# Design review of a nanobody against a Micromonospora carrier domain-containing protein

The nanobody covers a stretch of helical surface and the adjoining loops on a carrier domain-containing protein from Micromonospora, where nonpolar side chains lie among several acidic ones. All structures here are models, and the binding effects estimated from them have not been tested by experiment.

Target sequence, possibly a single domain of the protein: MTGLPEPTGLHEPVAAILRDEVLAAVLPGLDVQPTANLFESGADSLALIRLVNRANRVFEVEVDAAAFFQQPTSDVLTRLVVDQLQGGTGPGAAQ

Starting nanobody: QVQLVESGGGMVQPGGSLRLSCAASGFTVGEKIMSWVRRAPGKGPEWVSTISPGVGNTYYADSVKGRFTISRDNAKNTLYLQMNSLKPEDTALYYCARLRRRGPGEPSRIYWGQGTQVTVSS

This is the structural model for those sequences.
């Protein structure tokens, strides 16, 4: 079997960095499940924008805030970041 | 041009140690999320360890926690993986990976070197 498959396990380090260096910075003290809706957990719309902006800066990706807002959980943000890191075709990728 | 060159692999006995190096050019390693990825025989690539930019928080796959240490030397623009207590299941081709390529208009990609072979045989 040959090919160049995407690495397995990238979700784990991305989720950890998002927790430790993005969520903790923008929403200090908020301890929620990865599936919890952040807006319903106390984040306002400005905080959600700040999460996307910080994730984009930290990972050098361009997650679309509108895509995140459809289901604003840390799980979704993690998946959006991982998709771009594994060769996704997201808008304006490299900076 | 971005280049990543891994070195330091070899054959060791179980319980042994190796230190892998990844010399980077074309970007500054301390400014990027840098990772080690490995590919065991007959398997796809598997994430091993990551170091974040700036202060350099470190992250490890469960299979290597407590045995492997990722680090970097920004003055030498080099990433390291110290591997202790090696097991036969650590046998793999080890790659240094940058999660994104830096450059105006460049697409997002995981950039890999050619890899360095680690063989742990009993």
């Amino acid at each position: 079997m040959t090919g160049l498959p995407e690495p397995t396990g990238l979700h784990e380090p991305v989720a950890a960095i998002l927790r430790d260096e993005v969520l903790a910075a923008v929403l200090p003290g908020l301890d929620v499940q990865p599936t919890a809706n952040l807006f319903e957990s106390g984040a306002d719309s400005l905080a959600l924008i700040r999460l996307v902006n910080r994730a984009n800066r930290v990972f050098e990706v361009e997650v679309d805030a509108a895509a995140f807002f459809q289901q604003p959980t840390s799980d979704v943000l993690t998946r959006l970041v991982v998709d771009q890191l594994q060769g996704g075709t997201g808008p304006g990728a490299a900076q | 041009q971005v280049q990543l060159v891994e070195s330091g692999g070899g054959m060791v006995q179980p319980g042994g140690s190796l230190r892998l190096s990844c010399a980077a050019s074309g970007f500054t390693v301390g400014e990027k999320i840098m990772s080690w990825v490995r590919r065991a025989p007959g398997k796809g690539p598997e994430w091993v360890s990551t170091i974040s930019p700036g202060v350099g928080n470190t992250y490890y796959a469960d299979s290597v926690k407590g045995r492997f240490t990722i680090s970097r030397d920004n003055a030498k623009n080099t990433l390291y993986l110290q591997m202790n207590s090696l097991k036969p299941e650590d046998t793999a081709l080890y790659y240094c990976a940058r999660l994104r390529r830096r450059g105006p208009g460049e697409p997002s990609r995981i950039y890999w070197g050619q890899g360095t072979q680690v063989t742990v045989s009993s």

Residues are numbered sequentially along each chain, not by an antibody scheme. At the outset, the binder's framework meets the target's N-terminal loop around Pro7, and CDR2 faces the target helix bearing Ile17, Asp20 and Glu21. CDR1 reaches target Val58 to Glu60, while CDR3 touches target Leu85 and Pro7. Each mutant is compared with the template, meaning the best design up to that point.

## CDR3 and the CDR2 tyrosine

The first mutant has glycine in place of Arg100, a CDR3 residue that only grazes target Glu60, Gln84 and Leu85. It is a better predicted binder and becomes the template. Glycine makes little contact itself, but the nanobody shifts: its Arg101 and Ser108 gain hydrogen bonds to target Glu60 and Phe59, respectively, while its Pro45 loses those to target Thr8. Removing a bulky side chain may let the neighboring residues settle against the target.

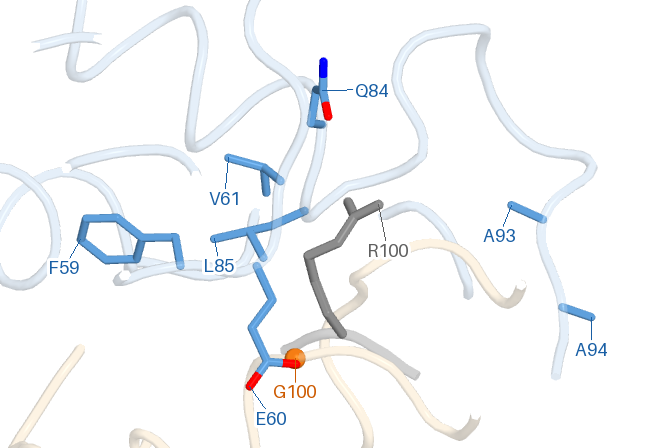
Glycine in place of Arg100 near target Phe59, Glu60 and Leu85, with the old side chain in gray, the new residue in orange and the target in blue. Throughout, dashed lines are the polar contacts of just the one model drawn; some don't hold up in repeat predictions, and the text doesn't count them.

In CDR2, Tyr59 rests against target Ala16, Ile17 and Asp20 and hydrogen-bonds to Glu21. Asparagine in its place is predicted to diminish binding, so tyrosine stays. The shorter side chain hardly reaches the helix and probably cannot replace the ring's broad contact.

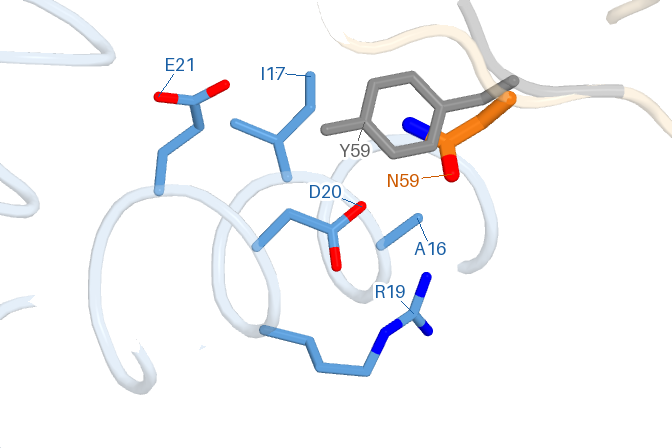
Asparagine in place of Tyr59, beside target Ala16, Ile17, Asp20 and Glu21.

Arg109 in CDR3 hydrogen-bonds to the backbone of target Gln84 and lies against Gly87. With glycine in its place, the mutant is a better predicted binder and takes over as the template. Gly109 only brushes the target, but the nanobody repositions, bringing its Val37 onto target Pro7 and restoring Pro45's contacts with target Pro5 and Thr8. Some packing on target Leu85 is lost. A smaller, more flexible residue may help the framework seat.

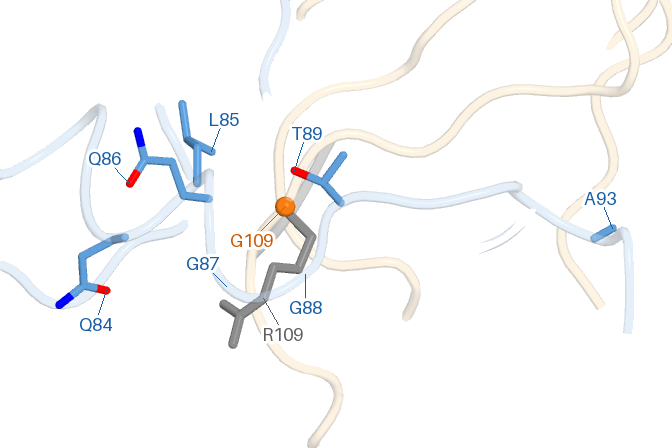
Glycine in place of Arg109, alongside target Gln84 through Thr89.

The next mutant carries arginine in place of Tyr59, whose ring now sits on target Ala16 and Ile17 with a hydrogen bond to Asp20. This is a poorer predicted binder and is set aside. Arginine retains the packing and forms a salt bridge with Asp20, but binder Asn57 loses its hydrogen bond to target Glu21. The helix may suit a rigid aromatic ring better than a flexible chain, even one of complementary charge.

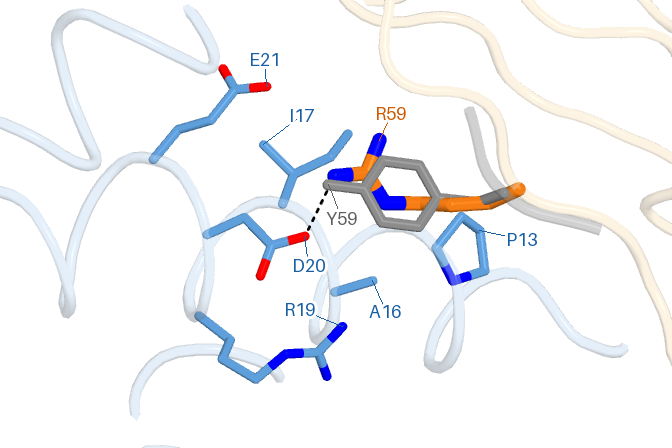
Arginine in place of Tyr59, facing target Ala16, Ile17, Asp20 and Glu21.

## CDR1 and CDR2 beside the target's glutamates

Lys32 in CDR1 forms a salt bridge with target Glu60. Proline in its place is predicted to boost binding, and it joins the two glycines in the template. Proline scarcely meets Glu60, but binder Arg98 takes up the salt bridge and binder Leu99 regains target Leu85. Proline may steady CDR1 while the charge pairing passes to CDR3.

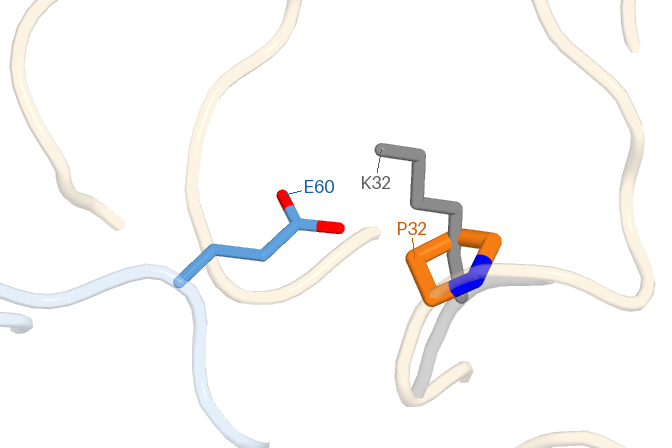
Proline in place of Lys32, next to target Glu60.

Ser52 in CDR2 touches target Ile17 and hydrogen-bonds to Glu21. Putting aspartate in its place gives a poorer predicted binder, and serine is retained. Aspartate lies against both target residues, but the hydrogen bond gives way to two closely spaced carboxylates, which probably repel.

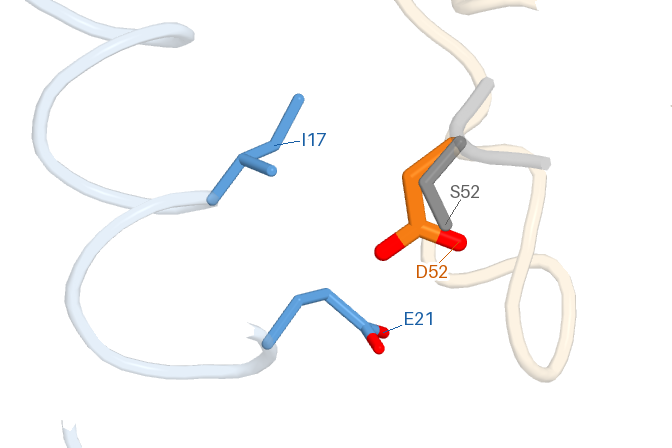
Aspartate in place of Ser52, with target Ile17 and Glu21.

## CDR3 between the target's loops

Valine in place of Gly100 adds a branched side chain where the template only skims target Phe59, Glu60 and Leu85. The mutant is a far poorer predicted binder. Valine finds little to touch, and the nanobody moves, losing contacts between its Ile33, Pro45 and Ser52 and target Val58, Pro5 and Ile17, respectively. Since glycine also outranks arginine here, the loop probably needs its small size or backbone freedom.

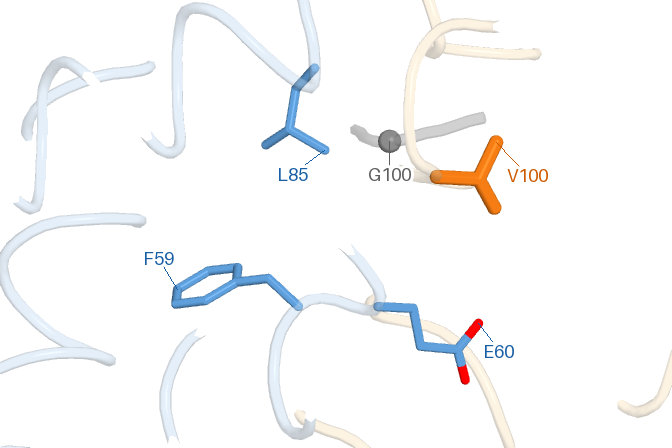
Valine in place of Gly100, near target Phe59, Glu60 and Leu85.

Binder Ile110 makes a nonpolar contact with target Pro7. Arginine in its place is predicted to diminish binding. In a shifted pose, it leaves Pro7 and hydrogen-bonds to the backbone of target Leu85, while binder Arg39, Thr50 and Leu99 lose packing. New hydrogen bonds, including backbone pairs with target Glu60, apparently do not repay those losses.

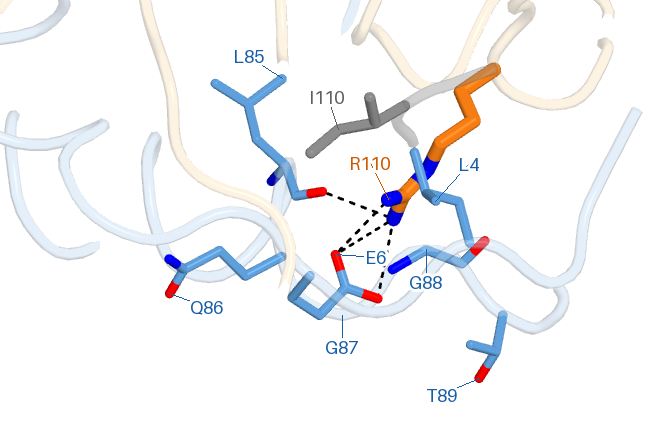
Arginine in place of Ile110, with target Leu4, Glu6 and Leu85 through Thr89.

Binder Arg102 has only glancing contact with target Pro91 and Gly92. Serine in its place leaves predicted binding about the same, and the template is unchanged. Serine has no lasting partner on the target, which suggests that this position contributes little.

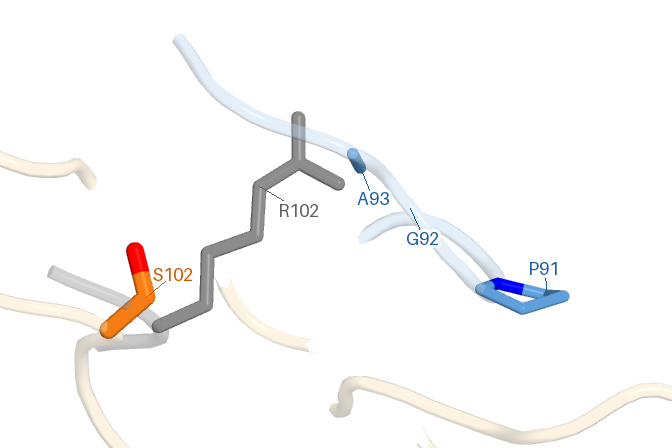
Serine in place of Arg102, near target Pro91, Gly92 and Ala93.

Binder Arg101 hydrogen-bonds through its backbone to target Glu60, while its side chain bonds to that residue's backbone and forms a salt bridge with target Glu62. With serine in its place, the mutant is a comparable predicted binder and is not adopted. Only the bond from the binder's backbone survives, so the side-chain interactions appear dispensable.

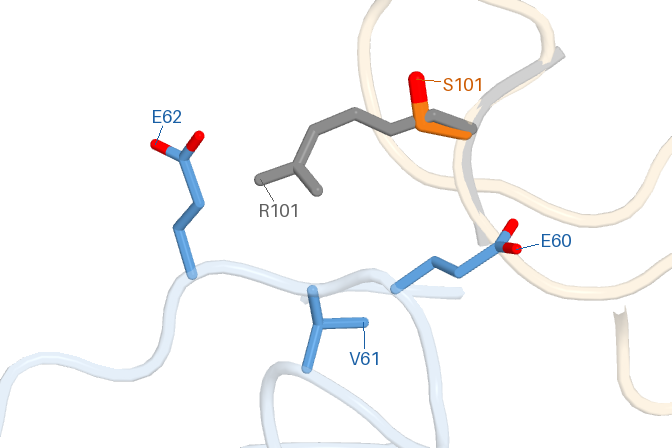
Serine in place of Arg101, beside target Glu60, Val61 and Glu62.

Glutamate in place of Ile110 puts a negative charge at the binder's contact with target Pro7. This substitution is predicted to diminish binding sharply. Glutamate hydrogen-bonds to target Thr8, touches Leu10 and pairs backbones with Leu85, but no longer covers Pro7. Binder Val37, Arg39 and Pro45 also lose packing on the target's N-terminal loop, suggesting that the charge disrupts a largely nonpolar cluster.

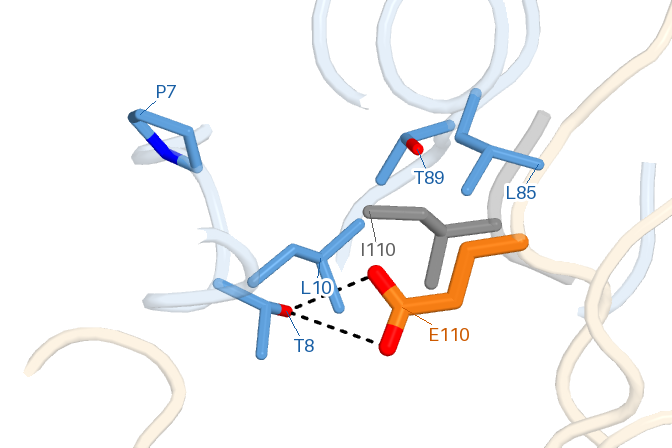
Glutamate in place of Ile110, among target Pro7, Thr8, Leu10 and Leu85.

Another mutant has lysine in place of Arg101, the partner of target Glu60 and Glu62. Predicted binding hardly changes, so arginine remains. Lysine keeps the salt bridge and the bond from its own backbone, and it rests against Glu60. As with serine, the shared backbone interaction seems to matter more than the side chain.

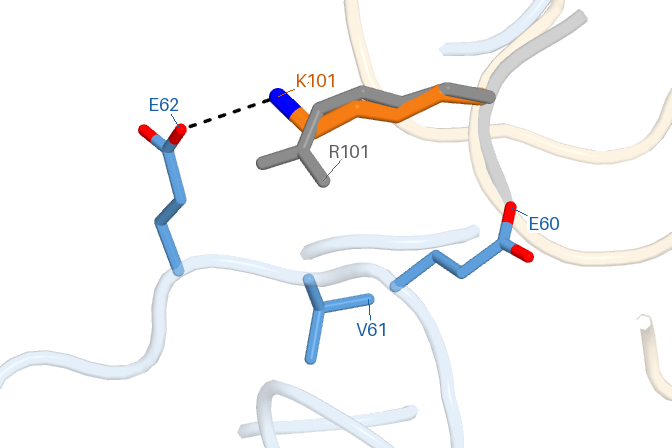
Lysine in place of Arg101, beside target Glu60, Val61 and Glu62.

Serine in place of Ile110 brings a small polar group to the position that covers target Pro7. The result is a poorer predicted binder. Serine pairs its backbone with target Thr89 and gives up Pro7, and binder Ser108 loses its hold on target Glu60 and Val61. Arginine, glutamate and serine all forfeit the Pro7 contact, pointing to a need for nonpolar bulk.

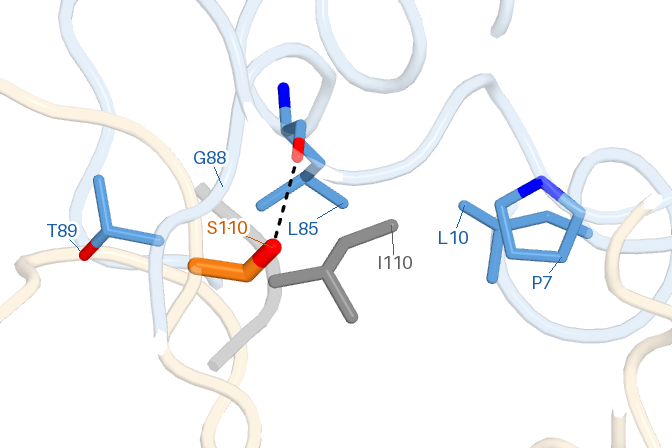
Serine in place of Ile110, with target Pro7, Leu10, Leu85 and Thr89.

Binder Gly109 lightly touches target Gln84, Leu85 and Gly88. Phenylalanine in its place makes a much poorer predicted binder. The new residue merely grazes Gly88, while binder Val37 parts from target Pro7 and binder Arg101 loses its backbone bond to target Glu60. Like arginine before it, a large residue here probably prevents the loop and framework from fitting together against the target.

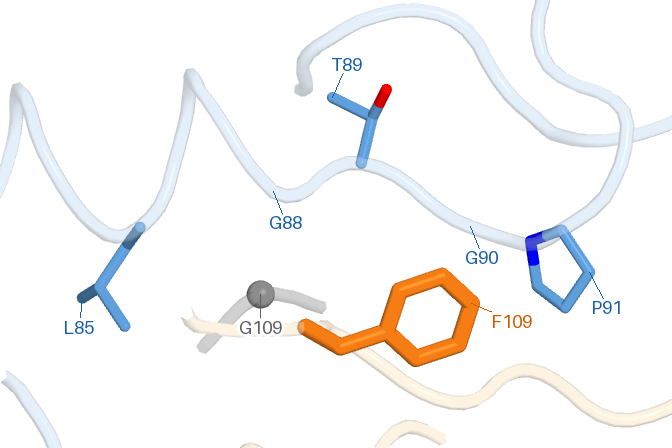
Phenylalanine in place of Gly109, near target Leu85 and Gly88 through Pro91.

## The acidic helix opposite CDR2

Binder Asn57 hydrogen-bonds to target Glu21. Arginine in its place has little predicted effect on binding and is not carried forward. It forms a salt bridge with Glu21 and leans on target Asp20, while binder Arg39 loses contact with target Leu4. The gains and losses may cancel.

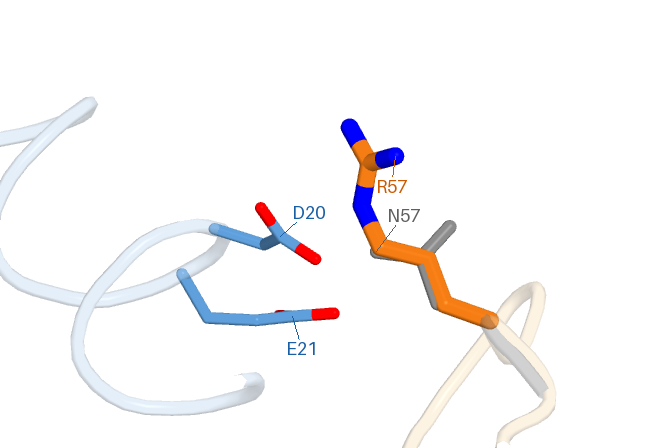
Arginine in place of Asn57, facing target Asp20 and Glu21.

## CDR3 at target Glu60 and Leu85

Proline in place of Arg101 alters both the backbone and the side chain that engage target Glu60 and Glu62. It is predicted to diminish binding. Proline touches Glu60 but makes neither the hydrogen bonds nor the salt bridge. Unlike arginine, serine and lysine, it has no backbone NH to donate, which is the likely cause, although its rigidity may contribute.

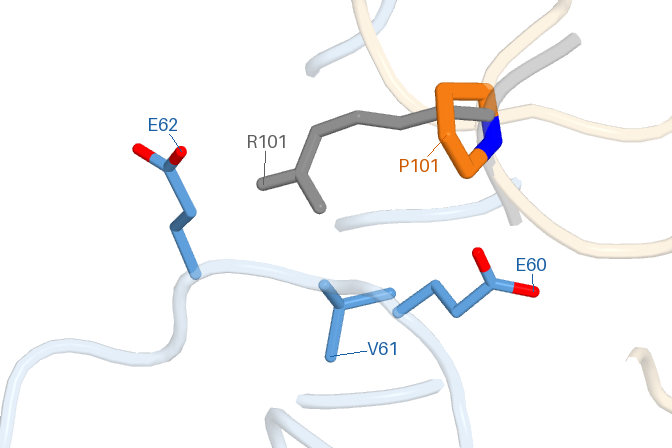
Proline in place of Arg101, beside target Glu60, Val61 and Glu62.

Binder Leu99 nestles against target Leu85. With glycine in its place, the mutant is a far poorer predicted binder. Glycine makes only faint contact with target Phe59, Glu60 and Leu85, and binder Arg39 and Thr50 separate from target Leu4 and Pro13. Removing the leucine probably leaves a nonpolar gap and may loosen the loop.

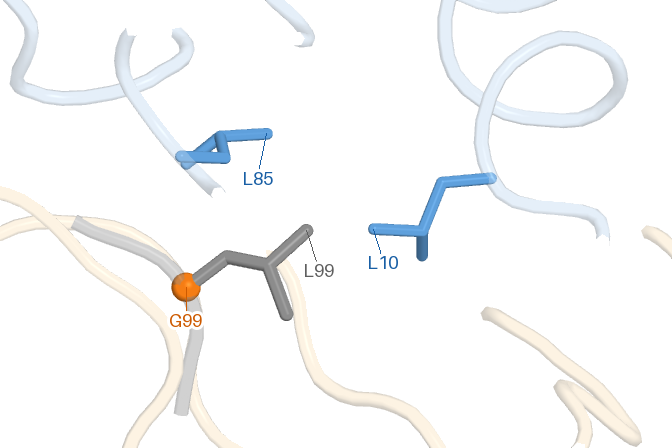
Glycine in place of Leu99, near target Leu10 and Leu85.

## The whole interface

The best design overall has proline in place of Lys32 and glycine in place of both Arg100 and Arg109. It is a far better predicted binder than the starting nanobody, and its interface is modeled with confidence.

Final nanobody: QVQLVESGGGMVQPGGSLRLSCAASGFTVGEPIMSWVRRAPGKGPEWVSTISPGVGNTYYADSVKGRFTISRDNAKNTLYLQMNSLKPEDTALYYCARLGRRGPGEPSGIYWGQGTQVTVSS

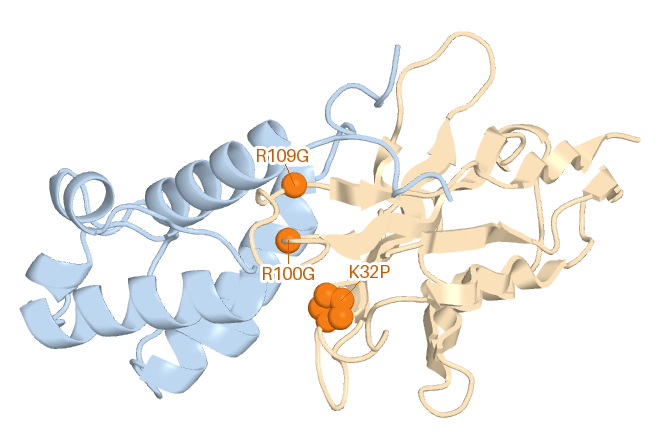
The final complex, with the target in pale blue, the binder in pale orange and the residues that differ from the start as orange spheres.

The predictions favor nonpolar side chains at binder positions 99 and 110, covering target Leu85 and Pro7. Glycine at 99 and polar or charged residues at 110 are best avoided. Beside these anchors, glycine is preferred at 100 and 109 over the larger residues tried. Proline is favored over lysine at 32, with binder Arg98 supplying the salt bridge to target Glu60. Binder position 101 appears to need a backbone hydrogen-bond donor, which argues against proline there, whereas positive charge at 101 or 102 seems optional.

Along the acidic helix, the models favor tyrosine at binder position 59 and a small, neutral hydrogen-bonding residue at 52. Aspartate next to target Glu21 is disfavored, and arginine at 57 or 59 brings no predicted gain despite its salt bridge. Binder Ile33 also covers target Ile17, Val58 and Phe59, and framework residues including Val37, Pro45, Trp47 and Trp112 line the target's N-terminal segment, though none of these is varied here. Overall, the predictions favor preserving nonpolar packing and backbone hydrogen bonds over adding charge to match this acidic target.